# Mutations in a nanobody directed at a Micrococcaceae protein

The target is a DNA primase/nucleoside triphosphatase C-terminal domain-containing protein from Micrococcaceae.

Target sequence, possibly a single domain: MGVSKIDRFLSEATAPDQDGDASLRKDQLYGLYTSWCMLNQCIPAAAGEFWSEMKTRRIRSTDSRLRMTGAAAADYILATRPALV

Starting nanobody, numbered sequentially along the chain: QVQLQESGGGLVQAGGSLRLSCAASGSTISDLVMGWYRQAPGKLRELVAAIISGNVTRYADSVKGRFTISRDNAKNTVYLQMNSLKAEDTAVYYCNALDLYPRYIDDYWGQGTQVTVSS

Structure prediction before any mutation:
Amino acid sequence: MGVSKIDRFLSEATAPDQDGDASLRKDQLYGLYTSWCMLNQCIPAAAGEFWSEMKTRRIRSTDSRLRMTGAAAADYILATRPALV
Amino acid sequence: QVQLQESGGGLVQAGGSLRLSCAASGSTISDLVMGWYRQAPGKLRELVAAIISGNVTRYADSVKGRFTISRDNAKNTVYLQMNSLKAEDTAVYYCNALDLYPRYIDDYWGQGTQVTVSS
């Protein structure tokens, strides 16, 4: 009960980007969040509310310092990868 | 490295069924995102179906209700059951394995298997 859906999202779909070369951009982190919500059958918060929650956790939209991982990363990549030739 | 071998393609009449198989070696498919893509002549390769996690699946709208992706972890094999086939399903079908544990996408692809649906 003490763990919010935002905290579950962060723990399940993200990890620290230690090397600084895979940091999720603003639109990517929100997109990953929406993929996580779809997989967990929940309605995503609007982007403004999502970013208010990120701010309280000191996660910046300009440099999240997070990389994607897990099933949500797979879904996000499948949904956003360029068309293959 | 992961190696993928498709089988089960062929010629089938419209309304018929085929089952494609993709045998994997070099890694355990339960650790990978497994999927099927297809490419018709003159078109781009498109996602048909994928198993993302456990029993979580994703299908192209054009195949929903007709195609089913499944896997058998004991045989390290992924299947695509294709029912109610249509002429527009004619394509080369490719098995894909996506490994996310390296920093970004490591894609592995099979050689492809031809599916031809005659009317």

All structures and binding outcomes described here come from computation rather than experiment.

## G54P

Replacing G54 in the binder's CDR2 with proline leaves predicted binding essentially unchanged. Proline restricts a backbone that glycine leaves flexible, but neither this design nor the starting nanobody can be placed reliably on the target. The mutation is not kept.

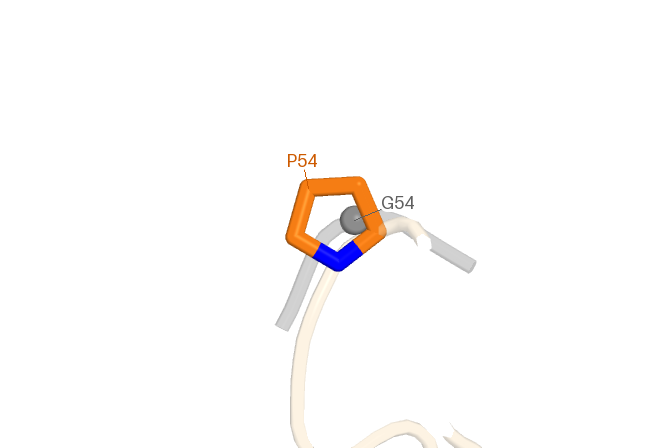
G54P, with the old binder overlaid on the new pose, the old residue gray and the new one orange; target residues, blue in other close-ups, are too distant to appear. Here and below, any dashes link polar atoms that lie close in one sampled model; a bond that most other predictions lack is treated as absent in the text.

## V56I and Y104G

Combining V56I in CDR2 with Y104G in CDR3 makes no appreciable difference to predicted binding. One mutation enlarges a branched side chain and the other removes an aromatic ring, yet the binding mode stays uncertain. Neither is carried forward.

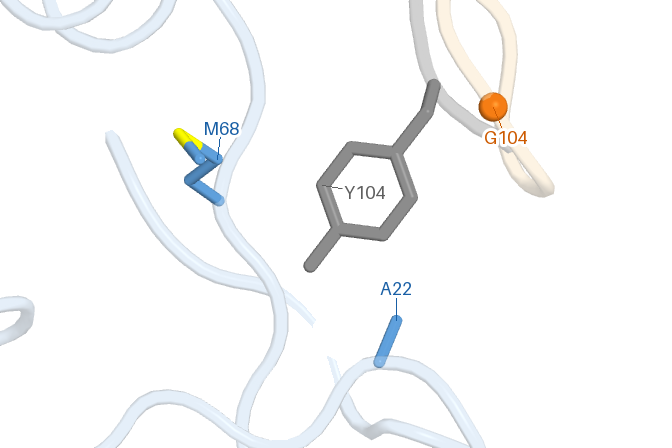
Y104G, shown with target residues A22 and M68.

## L100I and D107P

With L100I and D107P, both in CDR3, predicted binding is weaker than for the starting nanobody, and the pair is dropped. The first moves a side-chain branch closer to the backbone, and the second replaces a negative charge with a rigid ring. There are no dependable contacts to explain the loss, and it cannot be assigned to either mutation.

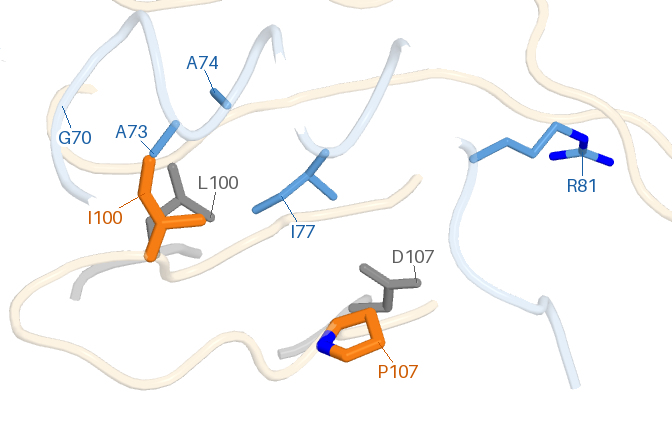
L100I and D107P, with target residues G70, A73, A74, I77 and R81.

## Y101N

The CDR3 mutation Y101N leaves predicted binding about where it was. Exchanging a large aromatic side chain for a small amide does not settle the nanobody on the target, and Y101 stays.

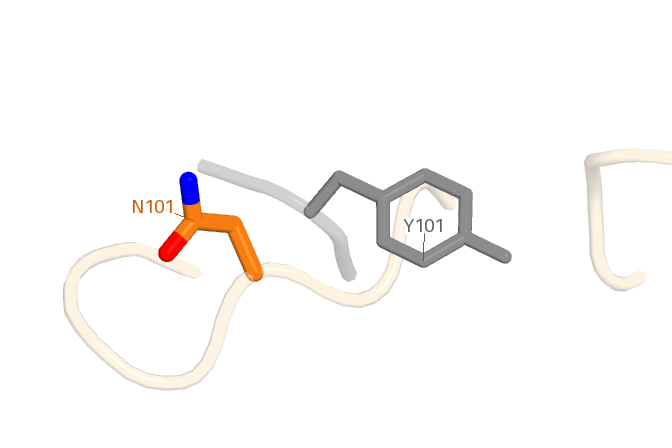
Y101N, with the old binder overlaid on the new pose and no target residue near enough to show.

## V56I

On its own, V56I in CDR2 has little effect on predicted binding. The position remains hydrophobic and the complex remains poorly defined, so valine is retained.

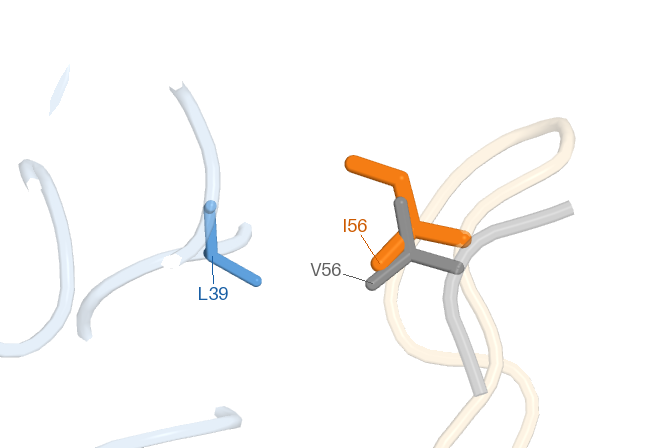
V56I, shown with target residue L39.

## S53T

S53T in CDR2 leaves predicted binding much the same. Threonine keeps the hydroxyl and adds a methyl group, without producing a reliable binding mode. The starting nanobody is still the best design so far.

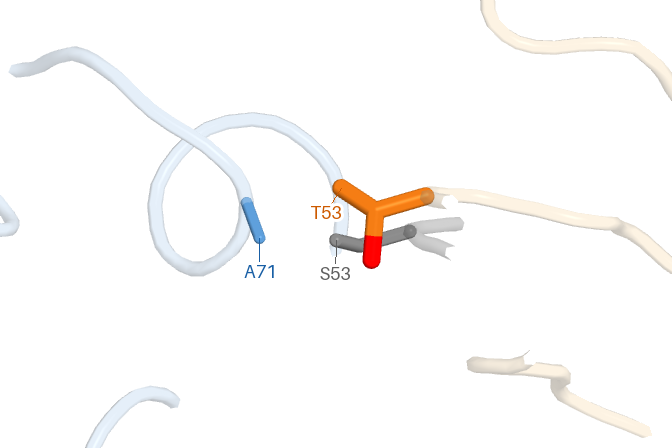
S53T, shown with target residue A71.

## V33T and L100T

Together, V33T in CDR1 and L100T in CDR3 make predicted binding far stronger, giving a new best design so far. The previously unsettled nanobody now adopts a defined position, with its T33 against A74 in a target helix.

Binder T100 rests on target A73 and A74. Its backbone hydrogen-bonds to T69 and to the backbone of G70 in the adjoining target loop, and its hydroxyl also bonds to the G70 backbone. Threonine plausibly suits this junction because it can both fit against small alanines and satisfy an exposed backbone group. This design alone cannot separate the contributions of the two mutations.

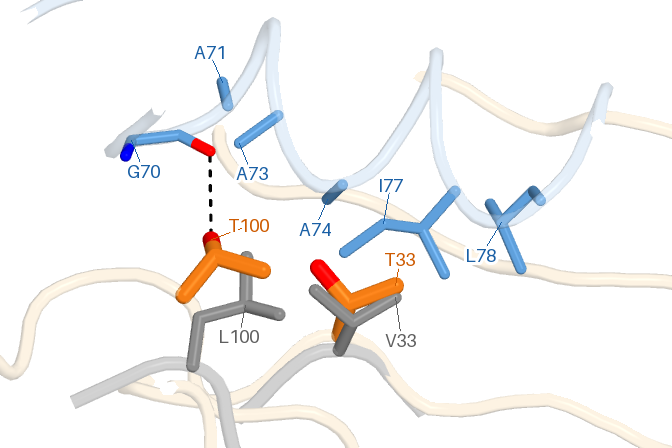
V33T and L100T, with target residues G70, A71, A73, A74, I77 and L78.

## L98G and P102F

Adding L98G and P102F in CDR3 makes predicted binding far weaker, and both are discarded. Beforehand, binder L98 lies against target A74 and I77, while P102 only grazes target R67. Afterward, the nanobody has no reliable placement. Glycine may leave a hydrophobic gap, phenylalanine may crowd the target, or both may contribute.

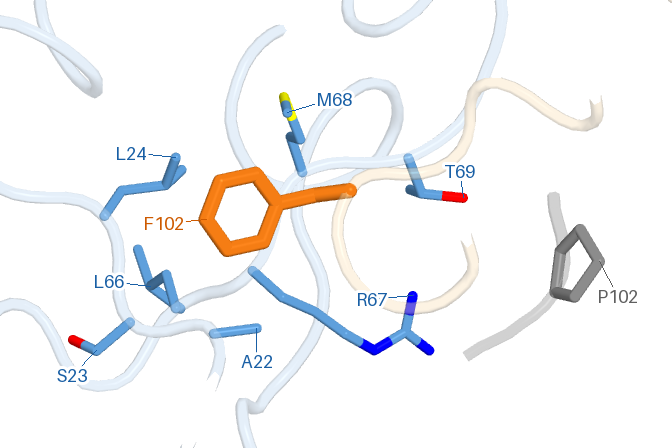
P102F, with the variant overlaid on the earlier design's pose, among target residues A22, S23, L24 and L66 to T69.

## P102S

With P102S in CDR3, predicted binding is stronger, and the mutation joins the best design so far. Like proline, serine makes only glancing contact with target R67, but the neighboring binder residue Y101 gains a hydrogen bond to the backbone of target A71. The benefit may therefore be indirect, with the loop fitting better once the proline constraint is lifted.

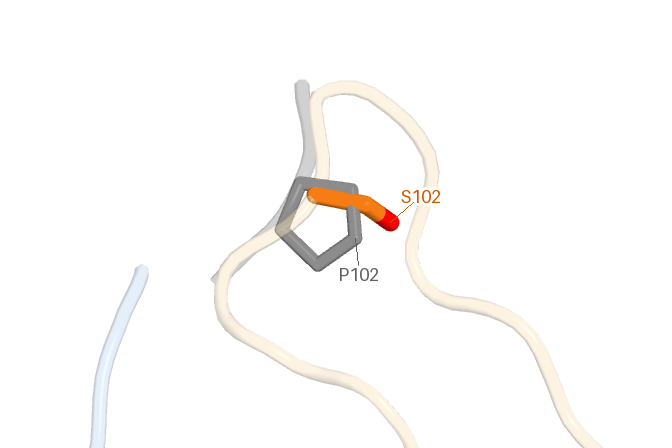
P102S, with no target residue near enough to show.

## T33V

Reverting the CDR1 threonine through T33V gives far weaker predicted binding, so T33 stays. Both side chains contact target A74. Elsewhere, binder Y37 gains contact with target R81, and binder Y101 loses its hydrogen bond to target A71. Because valine and threonine are nearly the same shape, the comparison points to the hydroxyl as important, although the contacts reveal no target partner for it.

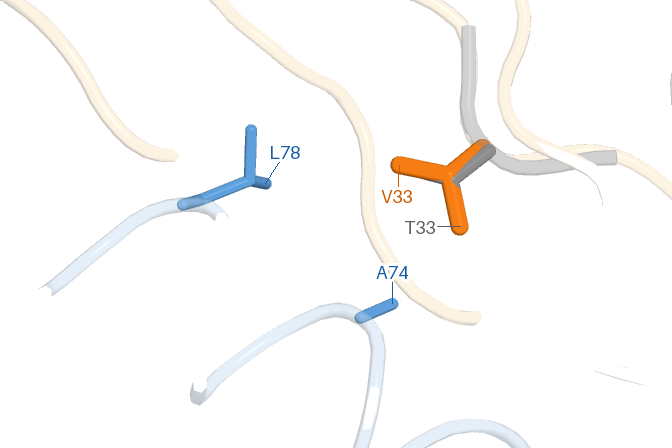
T33V, shown with target residues A74 and L78.

## T33I

Isoleucine at the same position, T33I, also makes predicted binding far weaker and is rejected. Contact with target A74 persists, while binder I52 gains contact with target L39 and binder A50 loses contact with target L78. Extra bulk cannot be the whole explanation, since valine also fares badly. Loss of the hydroxyl is the likelier shared cause.

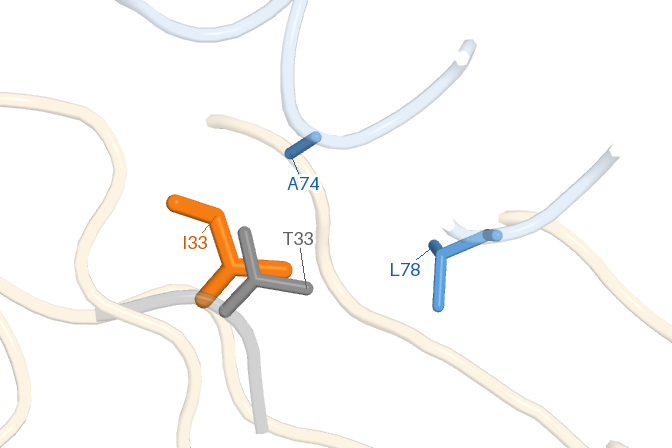
T33I, shown with target residues A74 and L78.

## Y101F

Y101F in CDR3 leaves predicted binding about level with the best design so far and is not adopted. Phenylalanine lies against target G70 as tyrosine does, but cannot hydrogen-bond to the backbone of target A71. That bond thus seems to contribute little, and is unlikely to explain the effects of P102S or T33V.

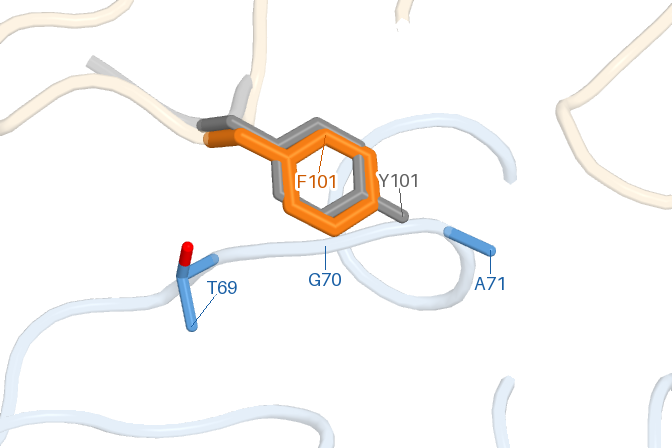
Y101F, shown with target residues T69, G70 and A71.

## Y104P

Introducing Y104P into CDR3 yields stronger predicted binding, and the mutation is carried forward. Neither residue touches the target consistently. However, the adjacent binder residue R103 comes to rest against target R67, while binder Y101 gives up its hydrogen bond to target A71. Proline may help by holding the loop in a shape that presents its neighbors more favorably.

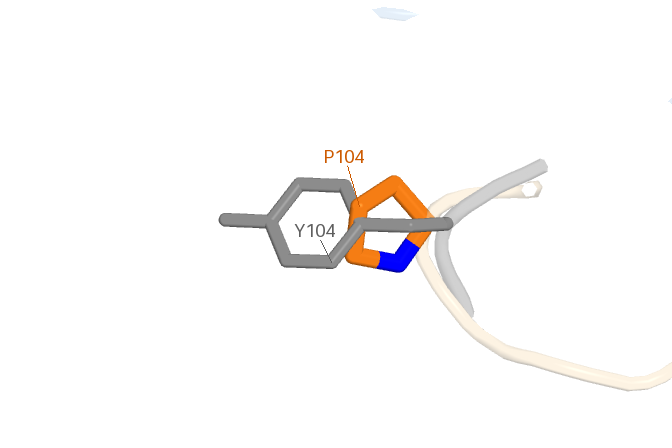
Y104P, with no target residue within drawing range.

## Y101N in the updated background

Made in the best design so far, Y101N results in weaker predicted binding and is not kept. The CDR3 tyrosine sits against target G70, whereas asparagine only brushes target T69 and G70. A new salt bridge between binder R103 and target D21 does not make up the difference.

Since phenylalanine is tolerated, the ring appears to be the useful feature, perhaps because it covers the backbone that glycine leaves exposed. The same mutation is neutral in the starting nanobody, probably because there is no defined interface to disrupt.

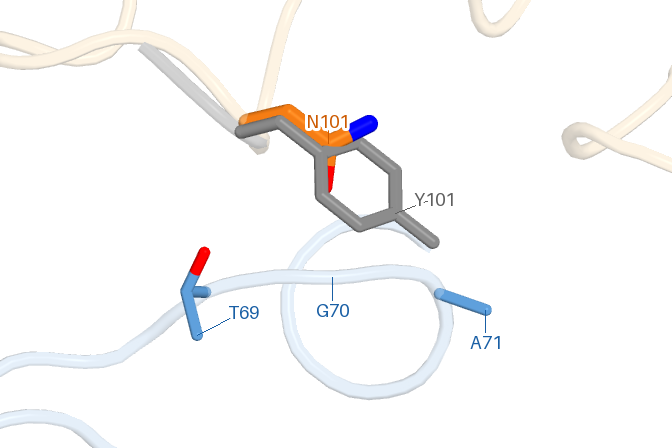
Y101N, shown with target residues T69, G70 and A71.

## I52T

After I52T in CDR2, predicted binding is weaker, so isoleucine is retained. I52 spans A71, A74, D75 and L78 on the target helix, whereas the shorter, more polar threonine keeps no lasting contact. Binder T33 and R58 pick up contacts with target L78, and R58 also reaches target A79, but these apparently cannot replace the lost hydrophobic coverage.

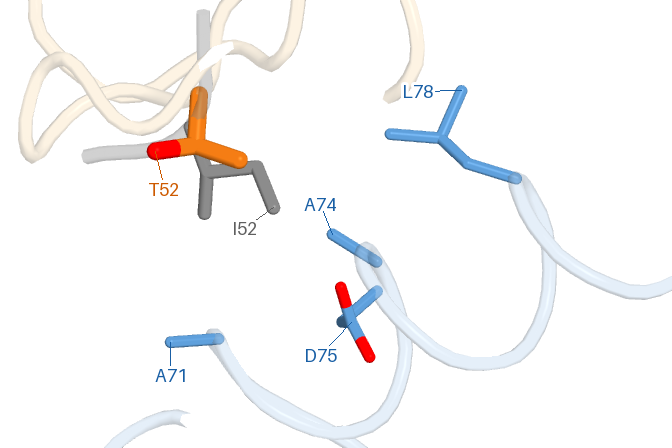
I52T, shown with target residues A71, A74, D75 and L78.

## D107L

The design carrying D107L in CDR3 has weaker predicted binding and is set aside. The aspartate forms a salt bridge with target R81, while leucine finds no stable partner on the target. Losing this charge pair is the simplest explanation.

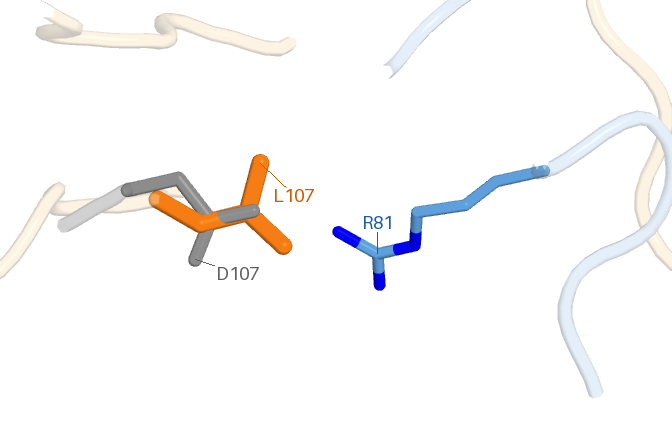
D107L, shown with target residue R81.

## N55T

N55T in CDR2 produces no clear change in predicted binding. Neither small polar side chain engages the target persistently, which fits the neutral outcome. The best design so far keeps N55.

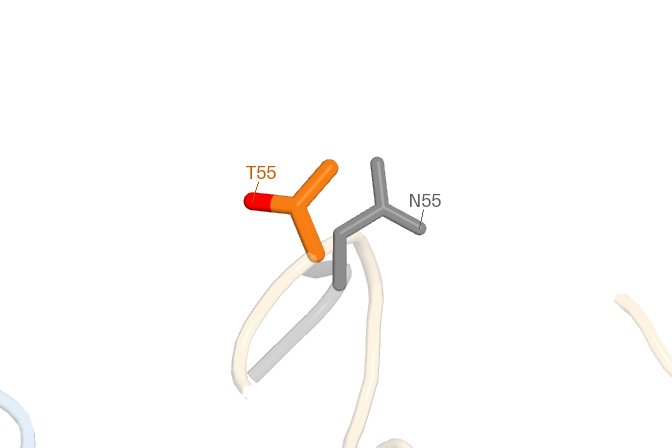
N55T, with no target residue close enough to appear.

## S53T in the updated background

When S53T is made in the best design so far, predicted binding again holds steady. Serine and threonine both merely skim target A71, suggesting that this CDR2 position lies at the rim, where an added methyl group matters little. Serine is retained.

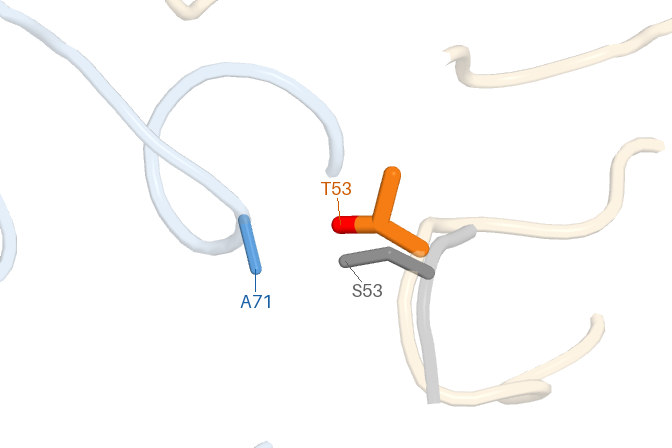
S53T, drawn alongside target residue A71.

## I105Y

The CDR3 mutation I105Y leads to weaker predicted binding and is not adopted. Isoleucine nestles against both M68, in a target strand, and I77, in the target helix. Tyrosine keeps only the contact with I77, and a new hydrogen bond between binder N96 and target R81 does not compensate. A compact, branched side chain probably fits these two hydrophobic residues better than a long, flat ring with a polar tip.

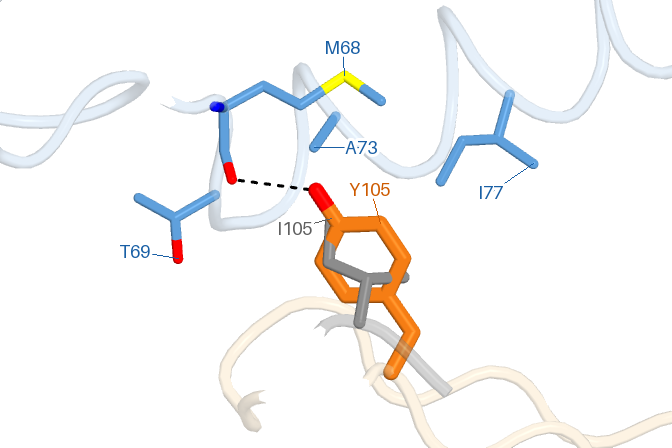
I105Y, shown with target residues M68, T69, A73 and I77.

## The design with V33T, L100T, P102S and Y104P

The best design overall carries V33T, L100T, P102S and Y104P. Its predicted binding is far stronger than that of the starting nanobody, and its interface is modelled with moderate confidence.

Final sequence: QVQLQESGGGLVQAGGSLRLSCAASGSTISDLTMGWYRQAPGKLRELVAAIISGNVTRYADSVKGRFTISRDNAKNTVYLQMNSLKAEDTAVYYCNALDTYSRPIDDYWGQGTQVTVSS

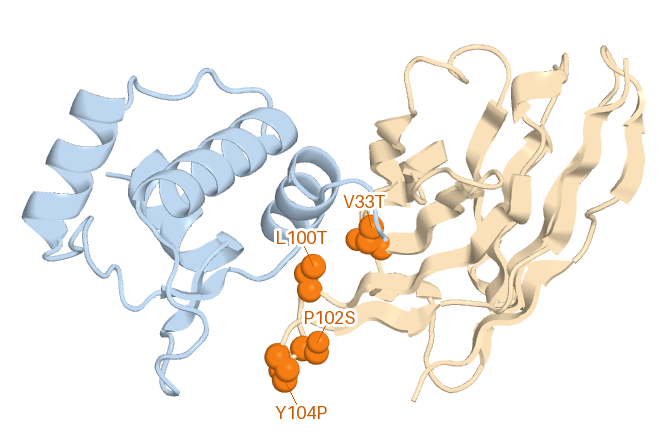
The whole final complex, with the target pale blue, the binder pale orange and side chains that differ from the start shown as orange spheres.

The predictions favor a binder that covers the target's helical surface from A71 to L78 with hydrophobic side chains, alongside threonines at binder positions 33 and 100. Single mutations directly support binder T33, I52 and I105, the last of which also reaches target M68. Binder T100, which hydrogen-bonds to the target loop at T69 and G70, and binder L98, which meets target A74 and I77, look important but are changed only in pairs. Around this core, the preferred binder residues are an aromatic at 101, an acid at 107 facing target R81, and serine and proline at 102 and 104, probably for loop shape.

Several other modelled contacts are untested. Binder framework residues Y37, L44, R45 and W109 gather around target L84, while binder R58 and R103 form salt bridges with target D75 and D19, respectively.

The predictions argue against valine or isoleucine at binder position 33, small polar replacements at 52 or 101, tyrosine at 105, leucine at 107, and combining L98G with P102F.